A nanobody against a Vibrio transport-associated OB type 2 domain-containing protein

The nanobody covers a largely hydrophobic patch of strands on this Vibrio protein, together with nearby loop residues and a tryptophan-bearing C-terminal tail.

Target sequence: MPSFPKTSHSWTVISPRLGLKVIDKSLLEAKQTGVPHDIWNDLFPNLTLETGEKITWSALSINNEEKSIVIEVTKSGRARVNHLPISSNLNIGDTIAFYFGDGLIKIFEWQ

Starting nanobody: QLQLVESGGGLVQAGGSLRLSCTASGSTANMGWFRQGPGKEREFVAVILYRNGNKYYVDSVKGRFTISRDNAKNTLYLQMNSLKSEDTAVYYCAASTKKNAPTIYWGKGTRVTVSS

The predicted pose of the binder on its target:
């Protein structure tokens, strides 16, 4: 039976590594978003981070510019994606897509 | 309820080409192709964005597959060239609408078999 789409908080995972995130105020202002634990393995199928660990990953921004983002598990055990290269042209309630590909993440406006 | 009907699947030899089509019953925003290979999860293949026409591909098909759409016909295409056996899958059309973009509508799929 298909396990997708899977909705958790403001995320909808539509296939392995591909998630839609509804933009909220925190994401827009802090350029970061939490990743609920129940979808971590869906978005990052071969990635394990210990508490306090972070990695830097190359990404293409919405404008197709190569940038770096940070994926981490905080000291309190919360999963986050930080340093999101999002433009100020996005609005709360808009949806962006993340494709967490091996070697290169793609970030694009969904709607 | 938006409906999506795929066509163009079939049997093709490695190195060959196929063109998939997907006709939507109404207005769509983003449209894309996904595929499910034997024993695998459904995976992203390509998307074309409504807002700016930008196209994004999974790395394994980049340079071989081309997504396009004809808005007048409500039809999405996937041109698949230089096909490999690992491209064997059921290919699904997917679409969103302009409102509440997390909702995804899916077609029933069209089978592509690439023989060696």
């Amino acid at each position: 039976m298909p396990s997708f789409p899977k909705t958790s908080h403001s995320w909808t995972v539509i296939s392995p590594r591909l998630g839609l995130k509804v933009i909220d105020k925190s994401l827009l202002e802090a350029k970061q978003t939490g990743v609920p634990h129940d979808i971590w393995n869906d978005l990052f199928p071969n990635l394990t981070l210990e508490t306090g660990e972070k990695i830097t990953w190359s990404a293409l921004s919405i404008n197709n510019e190569e940038k770096s983002i940070v994926i981490e598990v905080t000291k309190s055990g919360r999963a986050r994606v930080n340093h999101l290269p999002i433009s100020s042209n996005l609005n709360i309630g808009d949806t962006i897509a993340f494709y967490f590909g091996d070697g290169l993440i793609k970030i694009f406006e969904w709607q | 309820q938006l409906q999506l009907v795929e066509s163009g699947g079939g049997l093709v030899q490695a190195g060959g080409s196929l063109r998939l089509s997907c006709t939507a019953s109404g207005s769509t925003a983003n449209m894309g192709w996904f595929r499910q290979g034997p024993g695998k999860e459904r995976e992203f293949v390509a998307v074309i964005l409504y807002r700016n026409g930008n196209k994004y591909y999974v790395d394994s098909v980049k340079g071989r597959f081309t997504i396009s759409r004809d808005n007048a016909k409500n039809t999405l295409y996937l041109q698949m060239n230089s096909l490999k056996s690992e491209d064997t899958a059921v290919y699904y059309c997917a679409a969103s609408t302009k409102k509440n973009a997390p909702t995804i509508y899916w077609g029933k799929g069209t089978r592509v078999t690439v023989s060696s």

Numbering is sequential along each chain and follows no antibody scheme. All structures and binding effects here are model predictions, and experiments might show otherwise.

Initially, binder F34, F44, I104 and W106 cover the area around target I14 and L18, while binder N30, V47, L49 and Y56 gather around target F108 and W110. Each variant mutates the best design so far and is set aside unless stated otherwise.

1. With N to V at position 54, K to R at 98 and A to G at 101, the binder is predicted to underperform the starting design. Positions 98 and 101 lose their backbone hydrogen bonds to target Q111 and W110, which may loosen the hold on the tail.

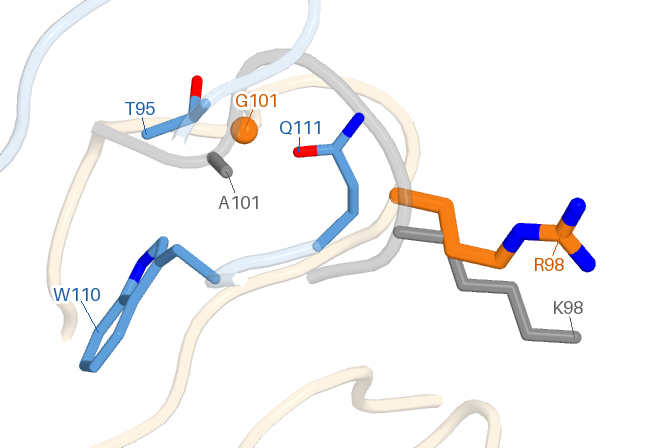
A to G at 101 and K to R at 98 near target W110 and Q111, with old side chains gray, new ones orange and target residues blue. These views use one predicted model apiece and draw its polar contacts as dashes; the text follows the consensus of the predictions, so the two can differ.

2. The predicted effect of L to Y at position 49, R to E at 51 and A to L at 101 is a large loss. No reliable pose emerges. Glutamate may be repelled by target E109, the arginine's former salt-bridge partner, and tyrosine may crowd target F108.

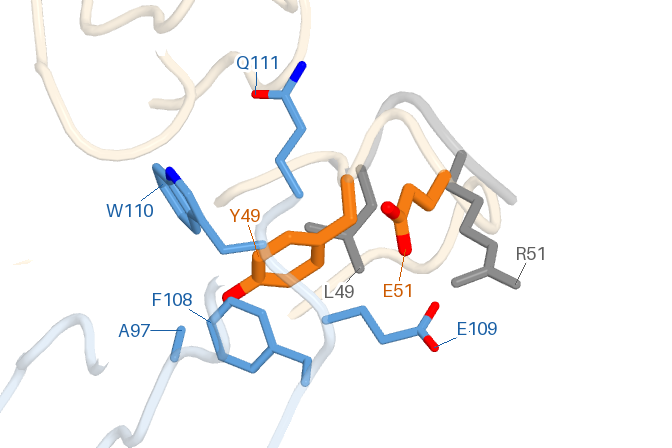
L to Y at 49 and R to E at 51, overlaid on the earlier pose near target F108 and E109.

3. Should the binder carry N to P at position 30, K to P at 98 and A to L at 101, its affinity is expected to hold steady. Binder P30 lies against target W110 and Q111, and binder Y50 gains a backbone hydrogen bond with the latter, perhaps offsetting bonds lost at all three mutated positions.

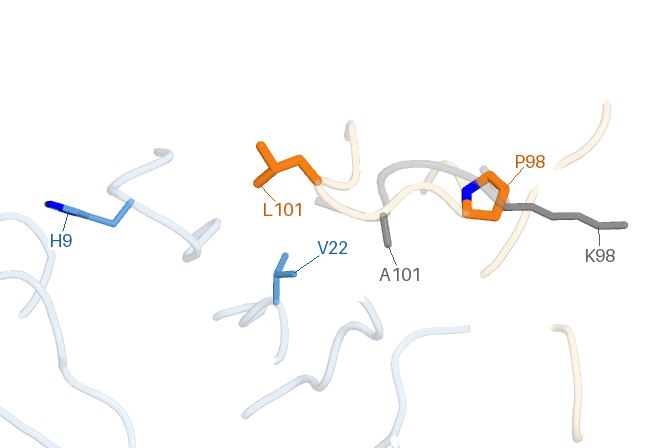
A to L at 101 and K to P at 98 near target H9 and V22, with the old binder overlaid on the new pose.

4. For N to E at position 30, K to V at 98 and I to R at 104, the computed verdict is a large loss. The binder cannot be placed with confidence. Charges replace two side chains that touched target W110, plausibly a poor match for this nonpolar surface.

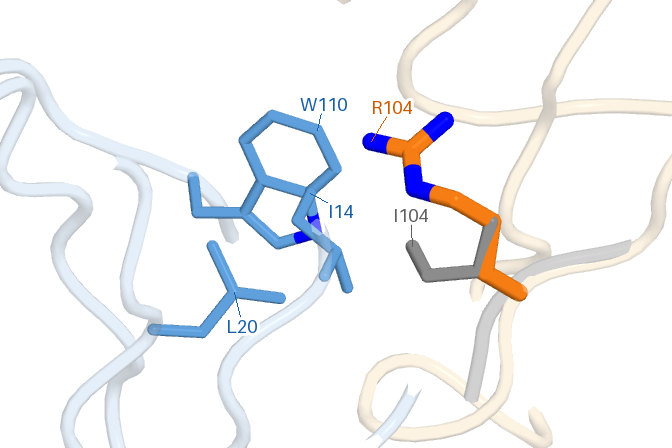
I to R at 104, overlaid on the earlier pose near target I14, L20 and W110.

5. With N to P at position 30, L to M at 49 and Y to S at 50, the binder is predicted to far outbind the starting design. Proline rests against target W110 and Q111, flexible methionine spans target F108 and W110, and binder S50 and R51 pair their backbones with that of target Q111. This fuller grip on the tail may explain the gain, and all three mutations are carried forward.

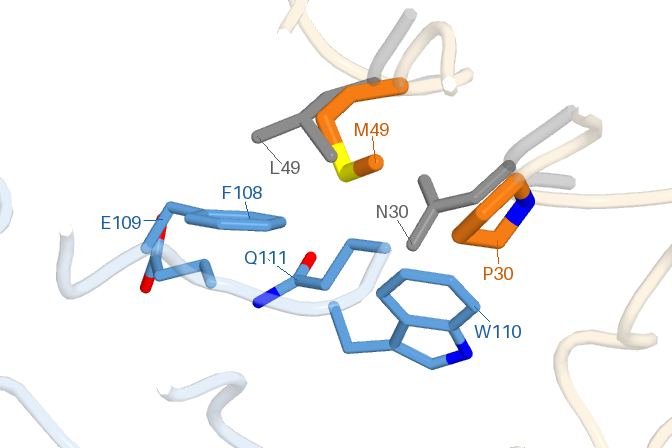
L to M at 49 and N to P at 30 beside target F108 through Q111.

6. The prediction for Y to N at position 56, S to R at 96 and P to T at 102 is a loss. Asparagine still touches target F108 but offers it no aromatic ring. Arginine stays against target W110, threonine shifts from target V22 to T12, and binder W106 leaves target I14. Poorer hydrophobic packing may be responsible.

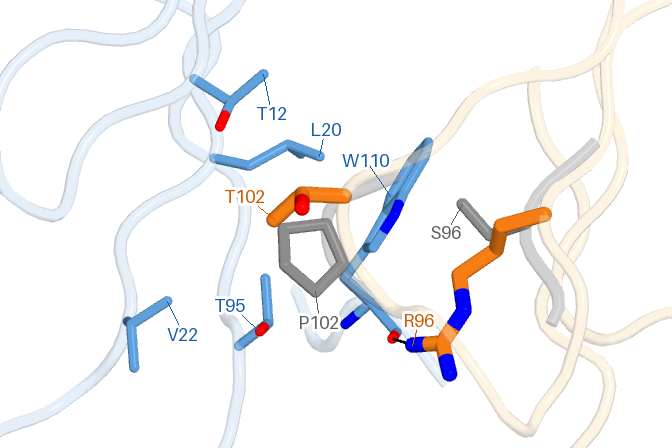
P to T at 102 and S to R at 96 near target T12, V22 and W110.

7. Should the binder carry A to S at position 29 and I to Y at 104, its modelled affinity falls sharply. Tyrosine keeps target I14 and adds P5, T12, L20 and W110, but binder E41 loses target S3 and F4. The bulky ring may gain its contacts by disturbing the fit elsewhere.

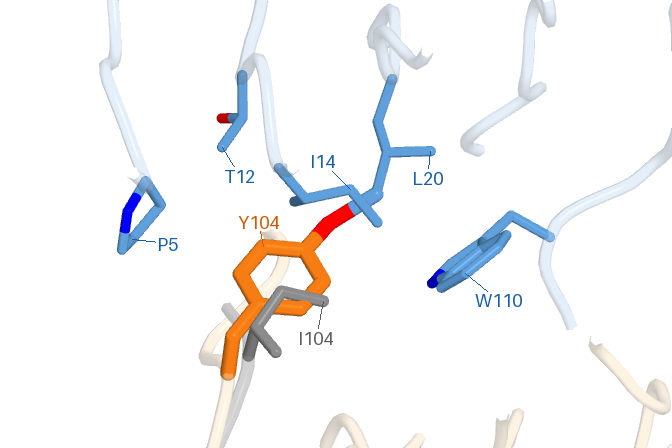
I to Y at 104 among target P5, T12, I14, L20 and W110.

8. For P to K at position 30, M to L at 49 and I to L at 104, the computed verdict is a large loss. Position 49 moves from target F108 and W110 to E109, and binder R51 loses its backbone bond to target Q111. Lysine keeps proline's partners, though its charge may suit them poorly.

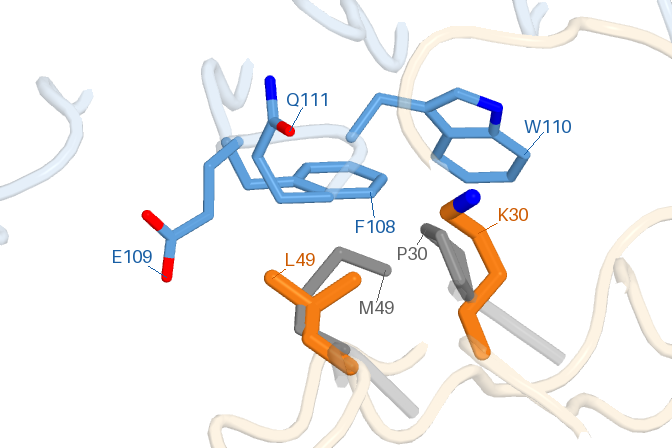
M to L at 49 and P to K at 30 beside target F108 through Q111.

9. With M to N at position 49 and Y to D at 56, the binder is expected to fall far short of the best design so far. Asparagine trades methionine's packing against the aromatic rings for a hydrogen bond to the backbone of target E109, while aspartate sets a charge against target F108. Both probably cover these rings poorly.

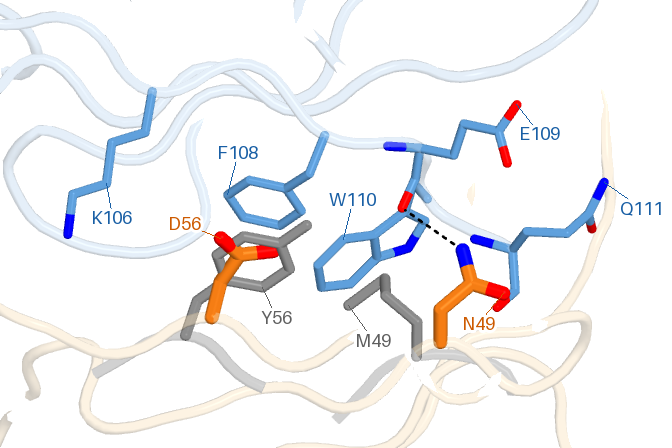
M to N at 49 and Y to D at 56 near target F108, E109 and W110.

10. The binding prediction for M to L at position 49, S to Y at 50 and A to G at 101 is essentially no change. Leucine keeps target F108, and positions 50 and 101 retain their hydrogen bonds to target Q111 and W110. These bonds use the binder's backbone, which may explain the tolerance.

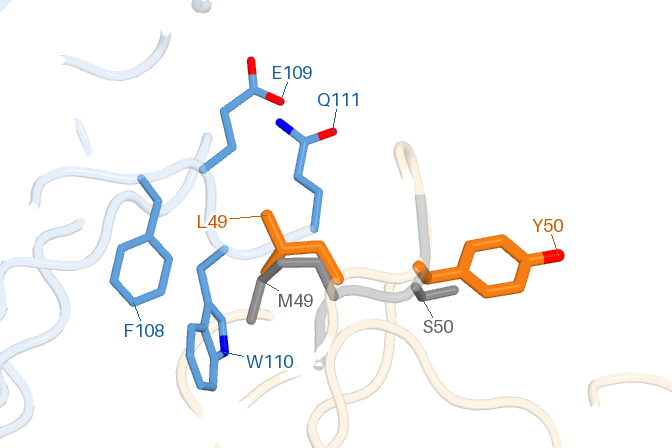
M to L at 49 and S to Y at 50 beside target F108 through Q111.

11. Should the binder carry P to N at position 30, M to L at 49 and P to I at 102, its predicted affinity stays about level. Backbone pairing with target Q111 disappears, but asparagine hydrogen-bonds to target W110 and isoleucine reaches target L20, possibly compensating. Leucine at 49 is again tolerated, casting suspicion on the other mutations in variant 8.

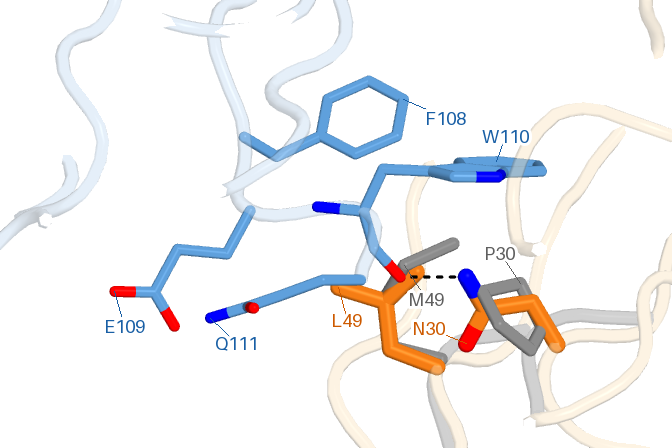
M to L at 49 and P to N at 30 beside target F108 through Q111.

12. For R to G at position 51 and S to R at 96, the modelled verdict is a large loss. Glycine gives up the hydrogen bonds to target Q111 and only grazes it, while position 96 redirects its hydrogen bond from target W110 to T95. Either could be costly, and arginine at 96 also accompanies the loss in variant 6.

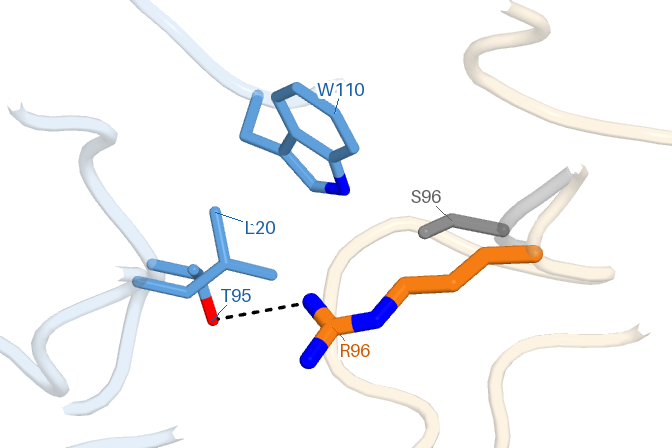
S to R at 96 near target L20, T95 and W110.

13. With R to Q at position 51 and P to S at 102, the binder is predicted to track the best design so far closely. Glutamine preserves backbone pairing and packing with target Q111, suggesting that positive charge is dispensable here. Serine merely brushes target V22, where proline had packed.

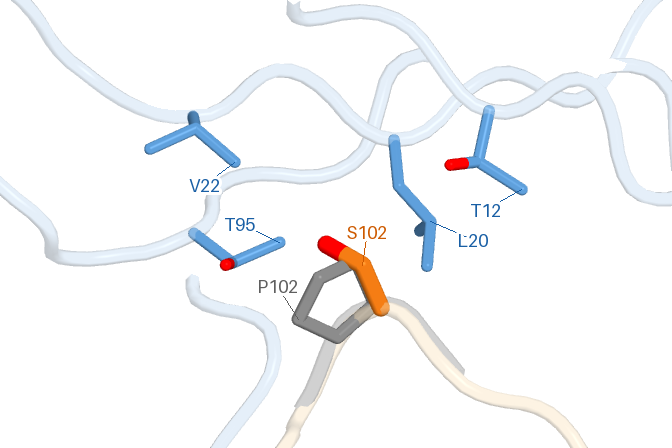
P to S at 102 near target T12, L20, V22 and T95.

14. The computed call for R to K at position 51 and A to P at 101 is no appreciable change. Lysine reproduces arginine's contacts with target Q111. Proline, lacking an amide hydrogen, loses the backbone bond to target W110, but new contacts from binder N100 to target V22 and G93 may compensate.

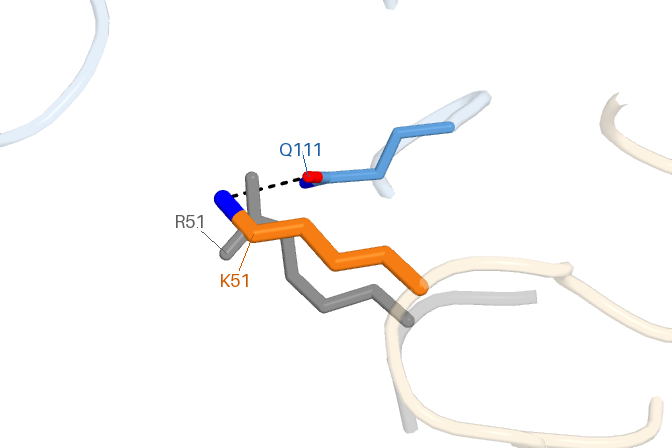
R to K at 51 beside target Q111.

15. Should the binder carry A to L at position 101 and P to V at 102, its affinity is predicted to rise. Leucine keeps the backbone bond to target W110 and adds packing against it and Q111, while position 102 moves from target V22 to L20. The added nonpolar contact apparently outweighs binder S96 parting from target W110. Both mutations are carried forward.

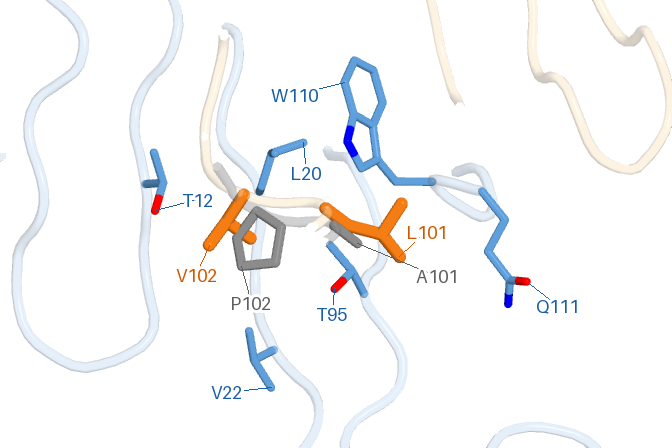
P to V at 102 and A to L at 101 near target L20, V22, W110 and Q111.

16. For R to A at position 51 and V to Q at 102, the predicted verdict is neutral. Alanine forfeits a salt bridge to target E109 but keeps the backbone bond to target Q111, and binder N52 and N54 take up hydrogen bonds with that glutamate. Glutamine exchanges packing against target L20 for a hydrogen bond to T12.

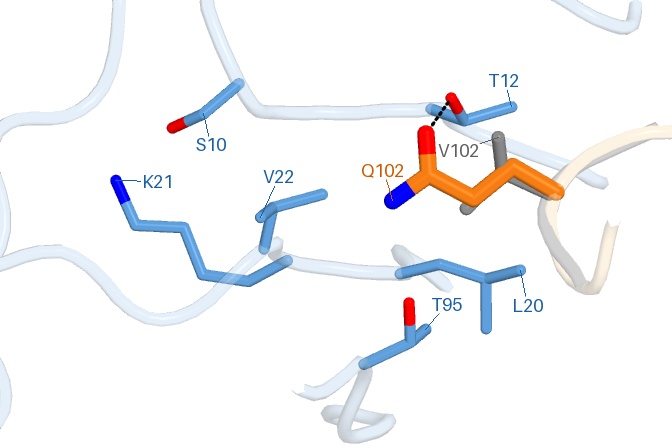
V to Q at 102 near target T12, L20 and V22.

17. With P to E at position 30 and R to H at 51, the binder is expected to trail the best design so far by a wide margin. There is no dependable pose to explain why. As in variant 4, glutamate may be unwelcome near target W110 and the acidic end of the chain.

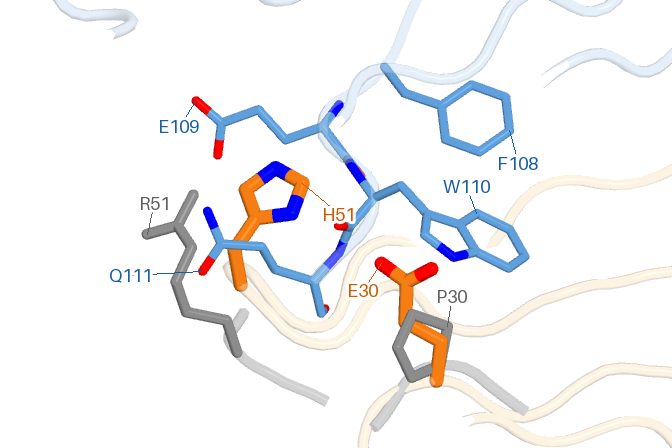
R to H at 51 and P to E at 30, overlaid on the earlier pose beside target F108 through Q111.

18. The prediction for P to L at position 30 and L to M at 101 is little or no change. Both nonpolar replacements preserve their contacts with target W110 and Q111. Binder R51 loses its salt bridge and backbone bond, perhaps balanced by a hydrogen bond from binder N52 to target E109.

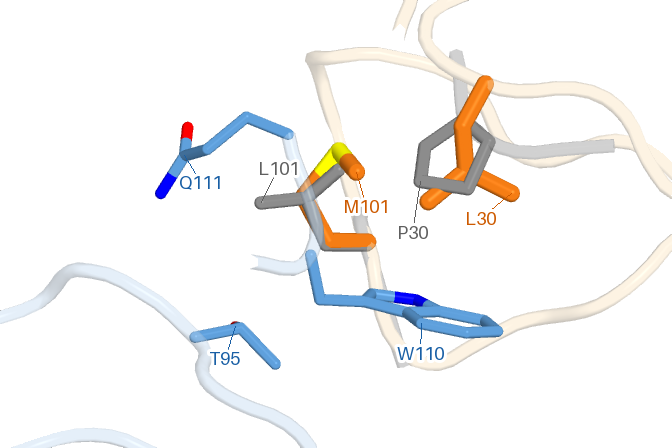
L to M at 101 and P to L at 30 near target W110 and Q111.

19. Should the binder carry P to F at position 30, V to M at 47 and V to Y at 102, its computed affinity drops steeply. Position 30 loses target Q111, methionine retains target F108 and W110, and tyrosine adds target T12 and T95. The contacts do not readily explain the loss, though three larger side chains may strain the fit.

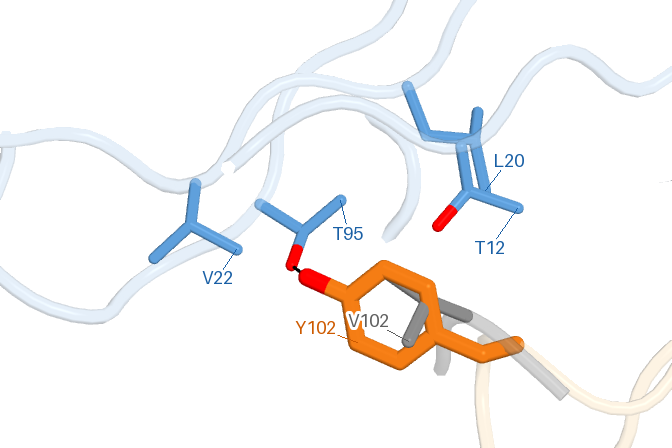
V to Y at 102 near target T12, L20 and T95.

The best design overall is variant 15, predicted to bind far better than the start. It combines P30, M49 and S50 from variant 5 with L101 and V102.

Final sequence: QLQLVESGGGLVQAGGSLRLSCTASGSTAPMGWFRQGPGKEREFVAVIMSRNGNKYYVDSVKGRFTISRDNAKNTLYLQMNSLKSEDTAVYYCAASTKKNLVTIYWGKGTRVTVSS

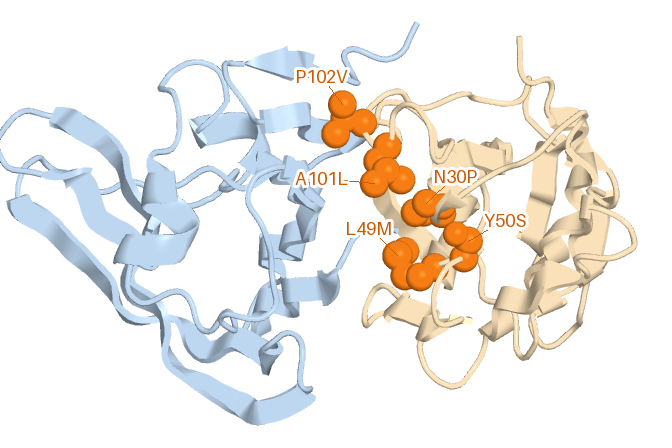
The final complex, with the target pale blue, the binder pale orange and side chains that differ from the start as orange spheres.

The predictions favor a binder that covers target F108 and W110 with nonpolar side chains and holds the tail through backbone hydrogen bonds. On the binder, that means proline or leucine at 30 (asparagine is also tolerated), methionine or leucine at 49 and 101, and backbone pairing from 50 and 51 to target Q111. Position 51 accepts arginine, lysine, glutamine or alanine, and 102 accepts valine and several other uncharged residues. Binder F34, F44 and W106 around target I14 and L18, and the salt bridge from binder D59 to target K106, support the modelled interface but are untested by mutation.

The predictions also favor keeping binder V47, Y56, S96 and I104. They disfavor charge at 30, glycine or glutamate at 51, arginine at 96, small polar residues at 49 and 56, and aromatic bulk at 30, 102 or 104. Each of these cautions is an inference from mutations made in combination.